Substitutions at the interface between a nanobody and HesB

The target was the Fe-S cluster assembly protein HesB from Micrococcales, or possibly one domain of it: MLTLTENAGTVVSDLVSRASETDTAGLRIQQGDNRFDIAIADAPAPTEVVVEREGARVFMDAPVAQVLDEMTLDAVVTPEGDIRFALAPQL

The starting binder was a nanobody of 117 residues: EVQLVESGGGLVQPGRSLTLSCAASGSIFSDDAMGWYRQAPGKQRELVAAIRDGATKYADSVKGRFTISRDNAKNSIYLQMNSLRPEDTALYYCARFGYDPDFSLYWGQGTQVTVSS

A model of the two together, with the target as the first chain:
């Protein structure tokens, strides 16, 4: 199952709160051609997997959740204020 | 632009070995993780092995049989597959993970491994 670092949880919560007023909102990870795309969603679809850390939510359909199984999502905010996400194997 | 080229697949008998190779171009590797996924017909893609800075991770189904390694001078990773079983039959993809402004997971086109009598 995908996990989030504390930093990723904080970043996701900030992004979601700026883009949505619902308490069911989260970050959706979607499979693009040869990369993932992210978007804010007001709620998970009925078939989506939901991963949560301290109120931050990430939504994935089953194929994406399988690809990201045993991965950790991390995030950093640069001094310039830019957000960077990273995936790393759970070691 | 990142390009990943897998090679080394083929048809082998059960119990035999293969080595898969993946060459990466267009990126700098120092802190990126790389790995191998596989997808059997009718199944979802699953992680087989991953490597970052010498640390490795394996799917339970391949532990003790497969070994991932990395050669930073050649921008390449390898998967040594020993004691192959029919259930290892799949299309094997090389993947790159890393910090990226676009939140990217890059895939190659895959190399087919078929384990059959």
């Amino acid at each position: 199952m995908l996990t989030l670092t504390e930093n990723a949880g904080t970043v996701v919560s900030d992004l979601v709160s700026r883009a949505s007023e619902t308490d069911t909102a989260g970050l959706r990870i979607q499979q693009g051609d040869n990369r993932f795309d992210i978007a804010i969603a007001d709620a998970p679809a009925p078939t989506e997997v939901v991963v949560e850390r301290e109120g931050a939510r990430v939504f994935m359909d089953a194929p994406v959740a399988q690809v990201l199984d045993e991965m950790t999502l991390d995030a950093v905010v640069t001094p310039e204020g830019d957000i960077r996400f990273a995936l790393a194997p759970q070691l | 632009e990142v390009q990943l080229v897998e090679s080394g697949g083929g048809l082998v008998q059960p119990g035999r070995s293969l080595t898969l190779s993946c060459a990466a171009s267009g990126s700098i590797f120092s802190d990126d993780a790389m790995g191998w996924y596989r997808q059997a017909p009718g199944k979802q893609r699953e992680l087989v092995a991953a490597i970052r800075d010498g640390a490795t991770k394996y799917a339970d189904s391949v532990k003790g049989r497969f070994t991932i390694s990395r050669d930073n001078a050649k921008n390449s990773i390898y998967l040594q597959m020993n004691s192959l079983r029919p259930e290892d039959t799949a299309l094997y993809y090389c993947a790159r993970f890393g910090y990226d402004p676009d939140f990217s997971l890059y895939w190659g086109q895959g190399t087919q491994v078929t384990v059959s009598s």

The site centred on the target's strands, where F36, I38, M71, L73, F85 and L87 formed a hydrophobic surface with R35 and R84 nearby. The nanobody's CDR3 loop covered it with F97, Y99, F103 and L105. Framework residues Y37 and W107 met V67 in a target helix, and K57 of CDR2 formed a salt bridge with target E70. Numbering is sequential along each chain and follows no antibody scheme.

All structures and binding effects described here were computed, and none was measured. Each mutant was built on and compared with the reference, the best design up to that point.

With T56W/F97V, the modelled interface deteriorated. Binder T56 had only grazed target L91, whereas F97 had rested on target M71 and L87. The mutant could not be placed reliably on the target, and the loss could not be assigned to either substitution.

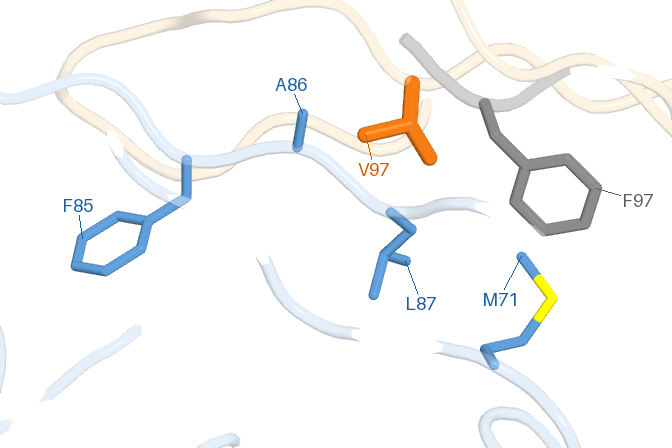
F97V is shown beside target M71, F85, A86 and L87, with the old side chain in gray, the new one in orange and target residues in blue. Each close-up shows one of several predicted models, with close polar atoms joined by dashes; the text follows the consensus of the predictions, so the two can differ.

P101A left the modelled interface about the same. This CDR3 proline had made only marginal contact with target R84, so there may have been little to lose, although the placement of the mutant was uncertain.

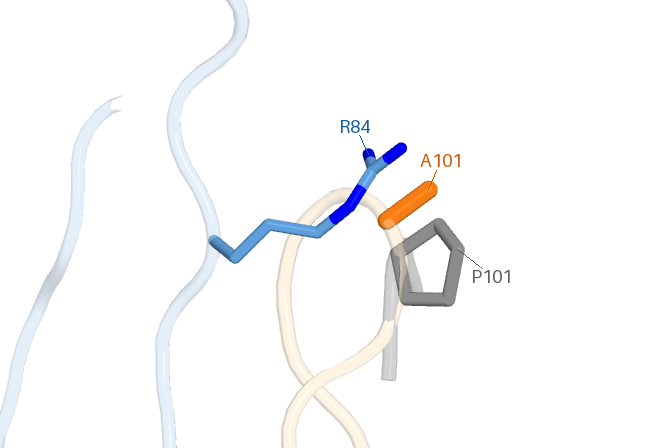
P101A is shown beside target R84.

Y106N also made no appreciable difference to the modelled interface. Tyrosine and asparagine alike just brushed target N34, suggesting that the ring at this end of CDR3 contributed little in the starting design.

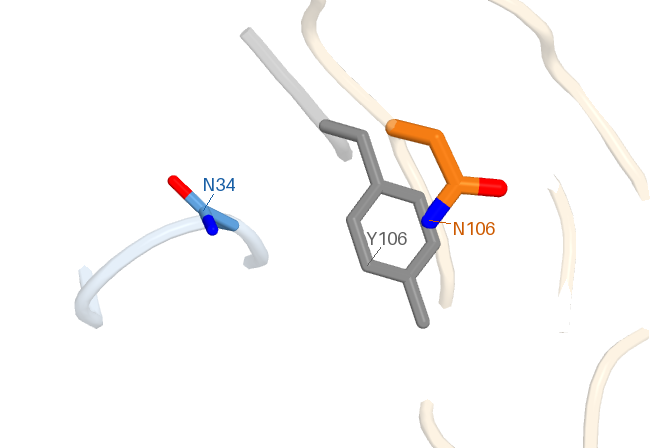
Y106N is shown beside target N34.

After Y99I, the modelled interface was essentially unchanged. The tyrosine had hydrogen-bonded to target D74 and lain against V76 and A86. Isoleucine, whose side chain cannot form that bond, met target F85 and A86, while binder S104 reached target R35. The gains may have offset the losses.

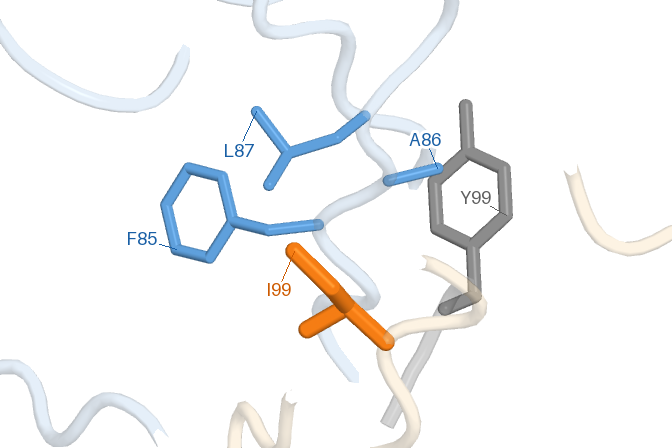
Y99I is shown with target F85, A86 and L87, the old binder superimposed on the new pose.

The modelled interface held steady with F103K. The phenylalanine had sat among target I29, F36, I38, L73, F85 and L87, and lysine kept no persistent contact. The contacts did not explain why so large a loss was tolerated. The starting design remained the reference.

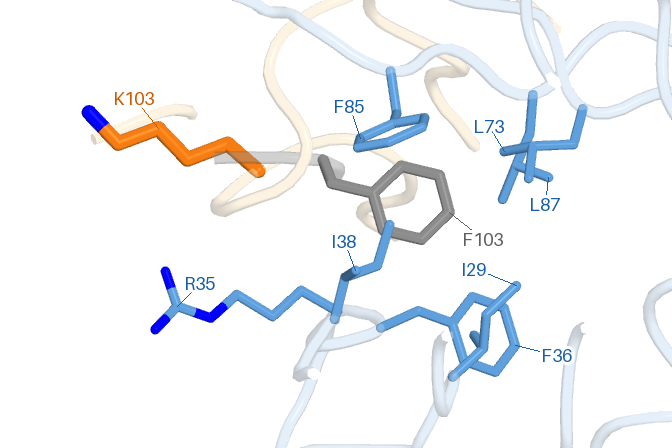
F103K is shown among target I29, F36, I38, L73, F85 and L87.

S104P improved the modelled interface. The serine had lacked a stable partner, but proline lay against target F85, A86 and L87. Backbone hydrogen bonds formed from binder G98 to target L87 and from binder D100 to target F85. D100 also gained a salt bridge with target R35, although binder Y99 lost its bond to target D74. Proline probably both supplied nonpolar surface and held CDR3 in a shape able to pair with the target strand. This mutant became the reference.

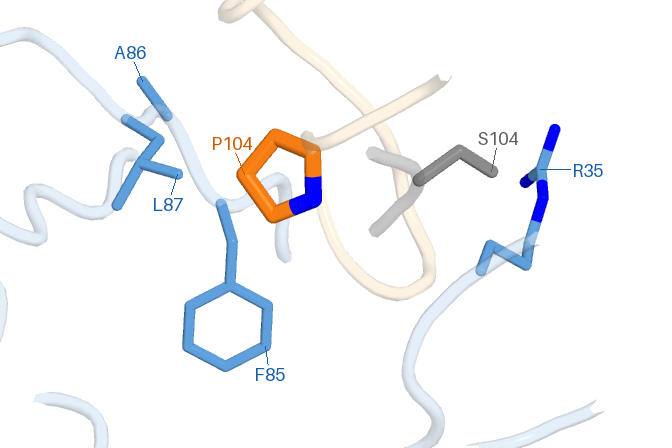
S104P is shown with target R35, F85, A86 and L87.

G98Y caused the modelled interface to deteriorate. The glycine had shared a backbone hydrogen bond with target L87, and no dependable pose emerged with tyrosine. A bulky ring may have been hard to accommodate so close to the strand.

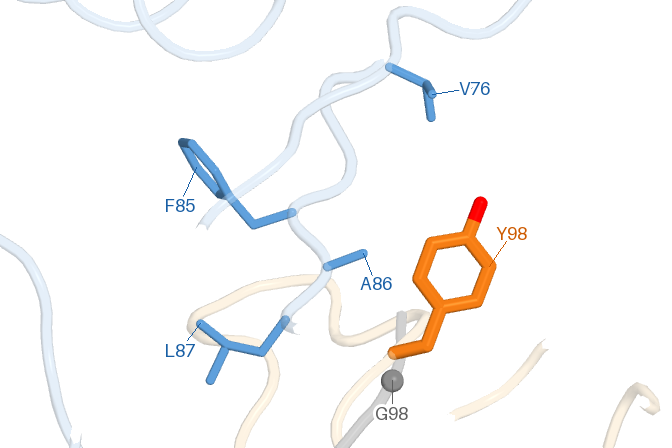
G98Y is shown with target V76, F85, A86 and L87.

With G98P/Y99W, the modelled interface improved, and both substitutions were carried forward. Proline, which has no amide hydrogen, gave up the backbone bond to target L87 and only skimmed F85 and A86. Tryptophan kept the tyrosine's contacts with target V76 and R84 and added D74, A75, F85 and A86. Binder D102 gained a backbone bond to target I38, while D100 lost its salt bridge. This mutant alone could not show which substitution helped.

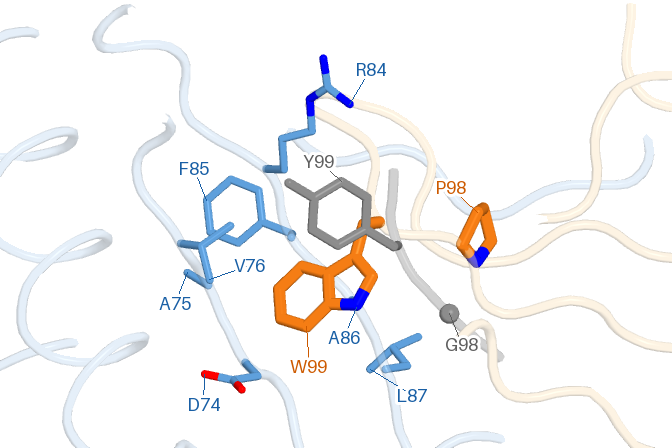
G98P/Y99W is shown with target D74 to V76 and R84 to L87.

The modelled interface deteriorated with F97L. Leucine touched target M71 and L87, as phenylalanine had done. Further along the loop, however, binder D102 lost its bond to target I38, and F103 exchanged target R35 and D37 for I29, so the cost may have been indirect.

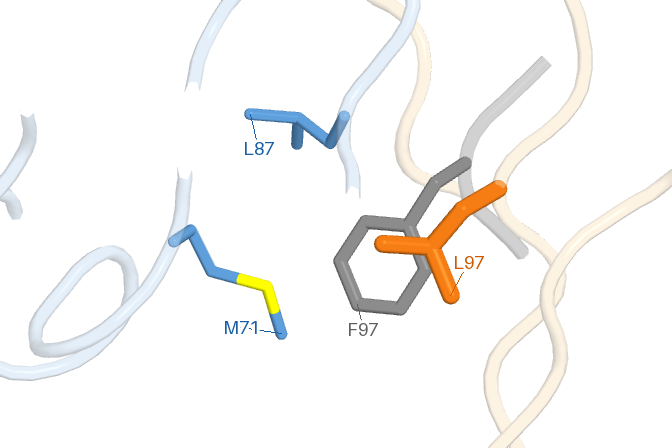
F97L is shown beside target M71 and L87.

W99Y improved the modelled interface and gave the next reference. The restored tyrosine covered less of the target, touching V76, R84 and A86, and the bond from binder D102 to target I38 disappeared. In return, binder Q44, K57 and P101 gained contacts with target P63, Q90 and R84, respectively, perhaps because the smaller ring let the nanobody settle differently. Since this design differed from the S104P mutant only by G98P, that proline was evidently favorable without the tryptophan.

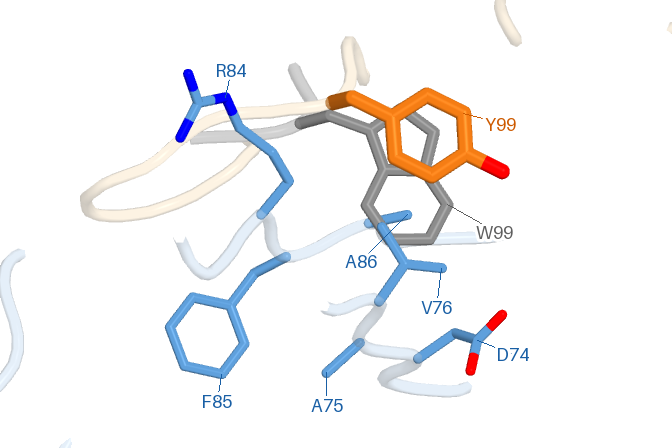
W99Y is shown with target D74 to V76 and R84 to A86.

P98V made the modelled interface deteriorate sharply. Both residues made only glancing contact with target F85 and A86, but with valine, binder K57 left target Q90, P101 left target R84, and the F103 backbone lost a hydrogen bond to target R35. Position 98 probably acted through loop shape, as proline restricts the backbone in a way that valine does not.

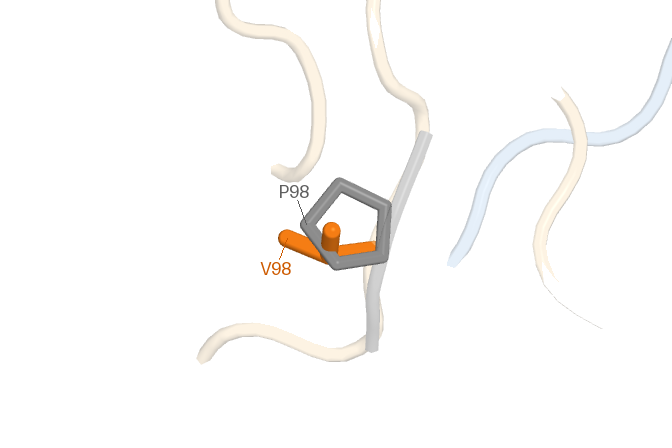
P98V is shown with no target residue near enough to be drawn.

With Y99T, the modelled interface deteriorated markedly. The short threonine scarcely reached target A86 and abandoned V76 and R84, and the backbone bond between binder D100 and target F85 was lost. Given that isoleucine had been tolerated earlier, the position seemed to need sufficient nonpolar bulk, though not necessarily a ring.

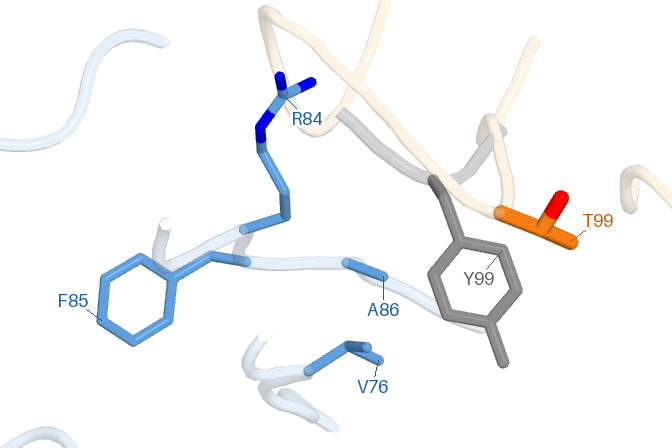
Y99T is shown with target V76, R84, F85 and A86.

Y106Q produced a large deterioration in the modelled interface. In this reference the tyrosine lay against target R35 and hydrogen-bonded to it, whereas glutamine merely grazed target N34. New contacts between binder W107 and target N34 did not compensate. The contrast with Y106N suggested that the ring mattered once it had engaged the arginine.

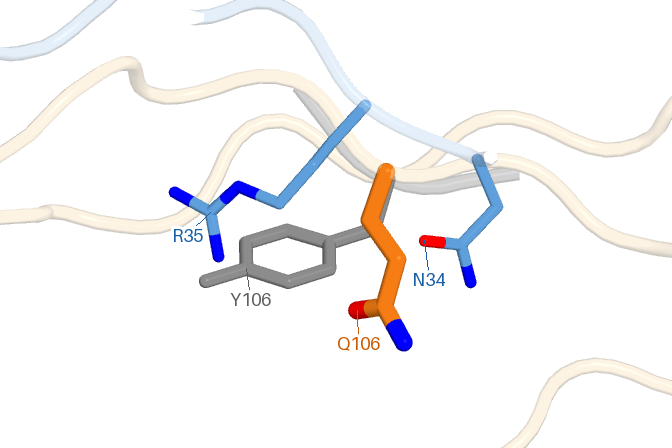
Y106Q is shown beside target N34 and R35.

The modelled interface deteriorated severely with F97Y, and the mutant had no reliable placement. The phenylalanine had faced target M71 and L87, nonpolar side chains that would probably offer an added hydroxyl neither room nor a good hydrogen-bonding partner.

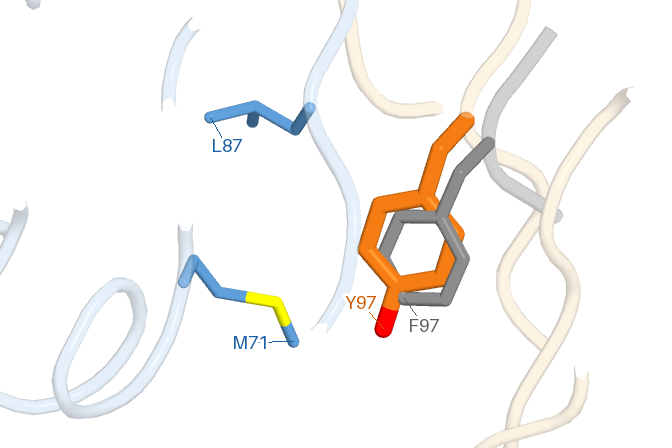
F97Y is shown beside target M71 and L87.

P104V led to a steep deterioration of the modelled interface. Valine kept the contact with target L87, reached I38 and made a backbone bond to F36, but left F85 and A86. Its neighbor F103 lost its hold on target R35 and L68. A nonpolar residue of similar size was thus insufficient, which supported a conformational role for the proline.

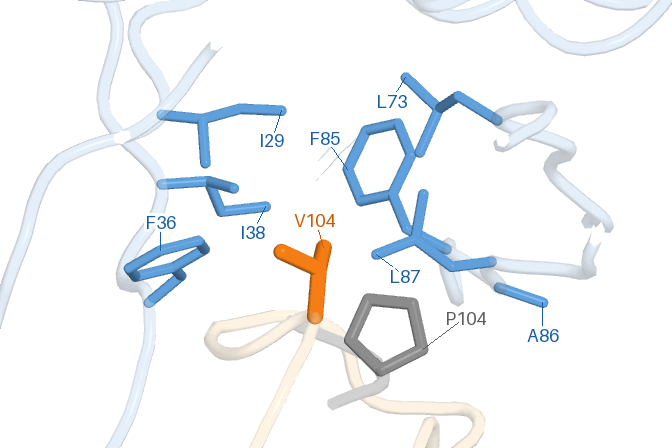
P104V is shown with target F36, I38, F85, A86 and L87.

After F103Q, the modelled interface deteriorated greatly. The phenylalanine had nestled against target I29, F36, L68 and L87, whereas glutamine contacted only target R35, to which it hydrogen-bonded. A polar contact apparently could not replace the hydrophobic packing. Because F103K had been neutral in the starting design, this dependence may have arisen with the remodelled loop.

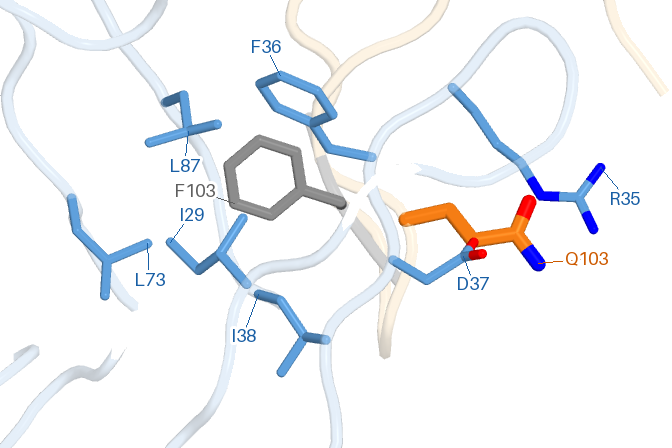
F103Q is shown among target I29, R35, F36, I38 and L87.

D100E caused the modelled interface to deteriorate substantially. Glutamate preserved the backbone bond to target F85 but lost the salt bridge with target R35, its extra methylene presumably misplacing the charge. That bridge had also disappeared in the favorable G98P/Y99W mutant, so its loss may not be the whole explanation.

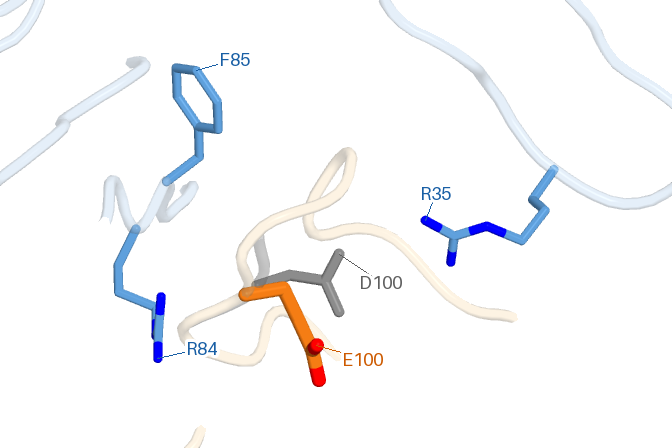
D100E is shown with target R35, R84 and F85.

With F97V, the modelled interface improved, and the substitution was kept. Valine retained target L87 but released M71, and the nanobody shifted. Binder A33, L47 and A50 gained contacts with target L87, E70 and M71, respectively, while Q44 left the target helix and K57 lost its bond to the backbone of target Q90. The compact, branched side chain may have permitted a seating that leucine had not. The earlier T56W/F97V mutant had carried an extra substitution and lacked both new prolines, and either difference could account for its opposite outcome.

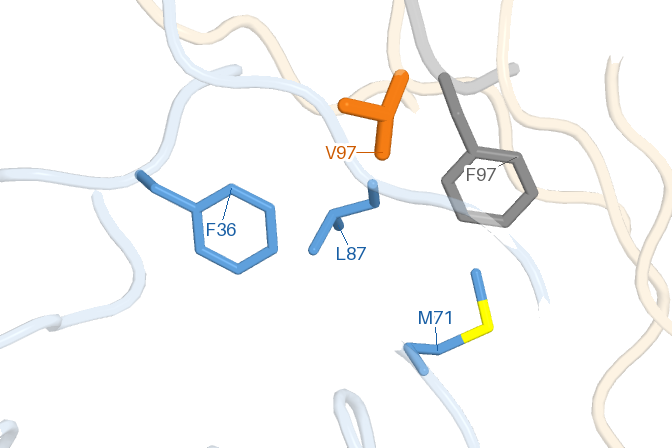
F97V is shown with target F36, M71 and L87.

The best design overall carried F97V/G98P/S104P, and its modelled interface was confidently predicted and greatly improved over the start: EVQLVESGGGLVQPGRSLTLSCAASGSIFSDDAMGWYRQAPGKQRELVAAIRDGATKYADSVKGRFTISRDNAKNSIYLQMNSLRPEDTALYYCARVPYDPDFPLYWGQGTQVTVSS

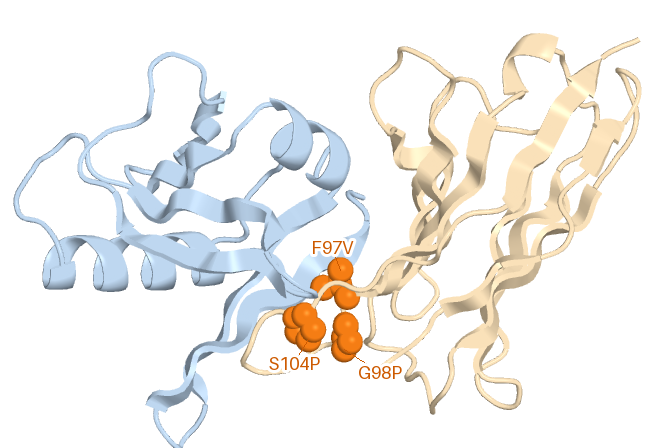
The whole final complex is shown with the target in pale blue, the binder in pale orange and the side chains that differ from the start as orange spheres.

Taken together, the predictions favored a CDR3 that fitted closely over the target's hydrophobic strands. Binder F103 occupied the centre, against target F36, I38, L73, F85 and L87, and the backbones of binder F103 and L105 bonded to target F36 and N34. Binder Y99 covered target R84 and A86. Outside the loop, binder Y37 and W107 held target V67 and K57 paired with target E70, although these positions were never varied.

The preferred binder side chains were proline at 98 and 104, valine at 97 in the presence of those prolines, tyrosine at 99 and phenylalanine at 103. Aspartate at 100 and tyrosine at 106 were also favored when they engaged target R35, though neither interaction was evident after the final shift. Once the loop had been remodelled, the predictions disfavored valine in place of either new proline, tyrosine at 97 or 98, leucine at 97, a small polar residue at 99, a longer acid at 100 and glutamine at 103 or 106.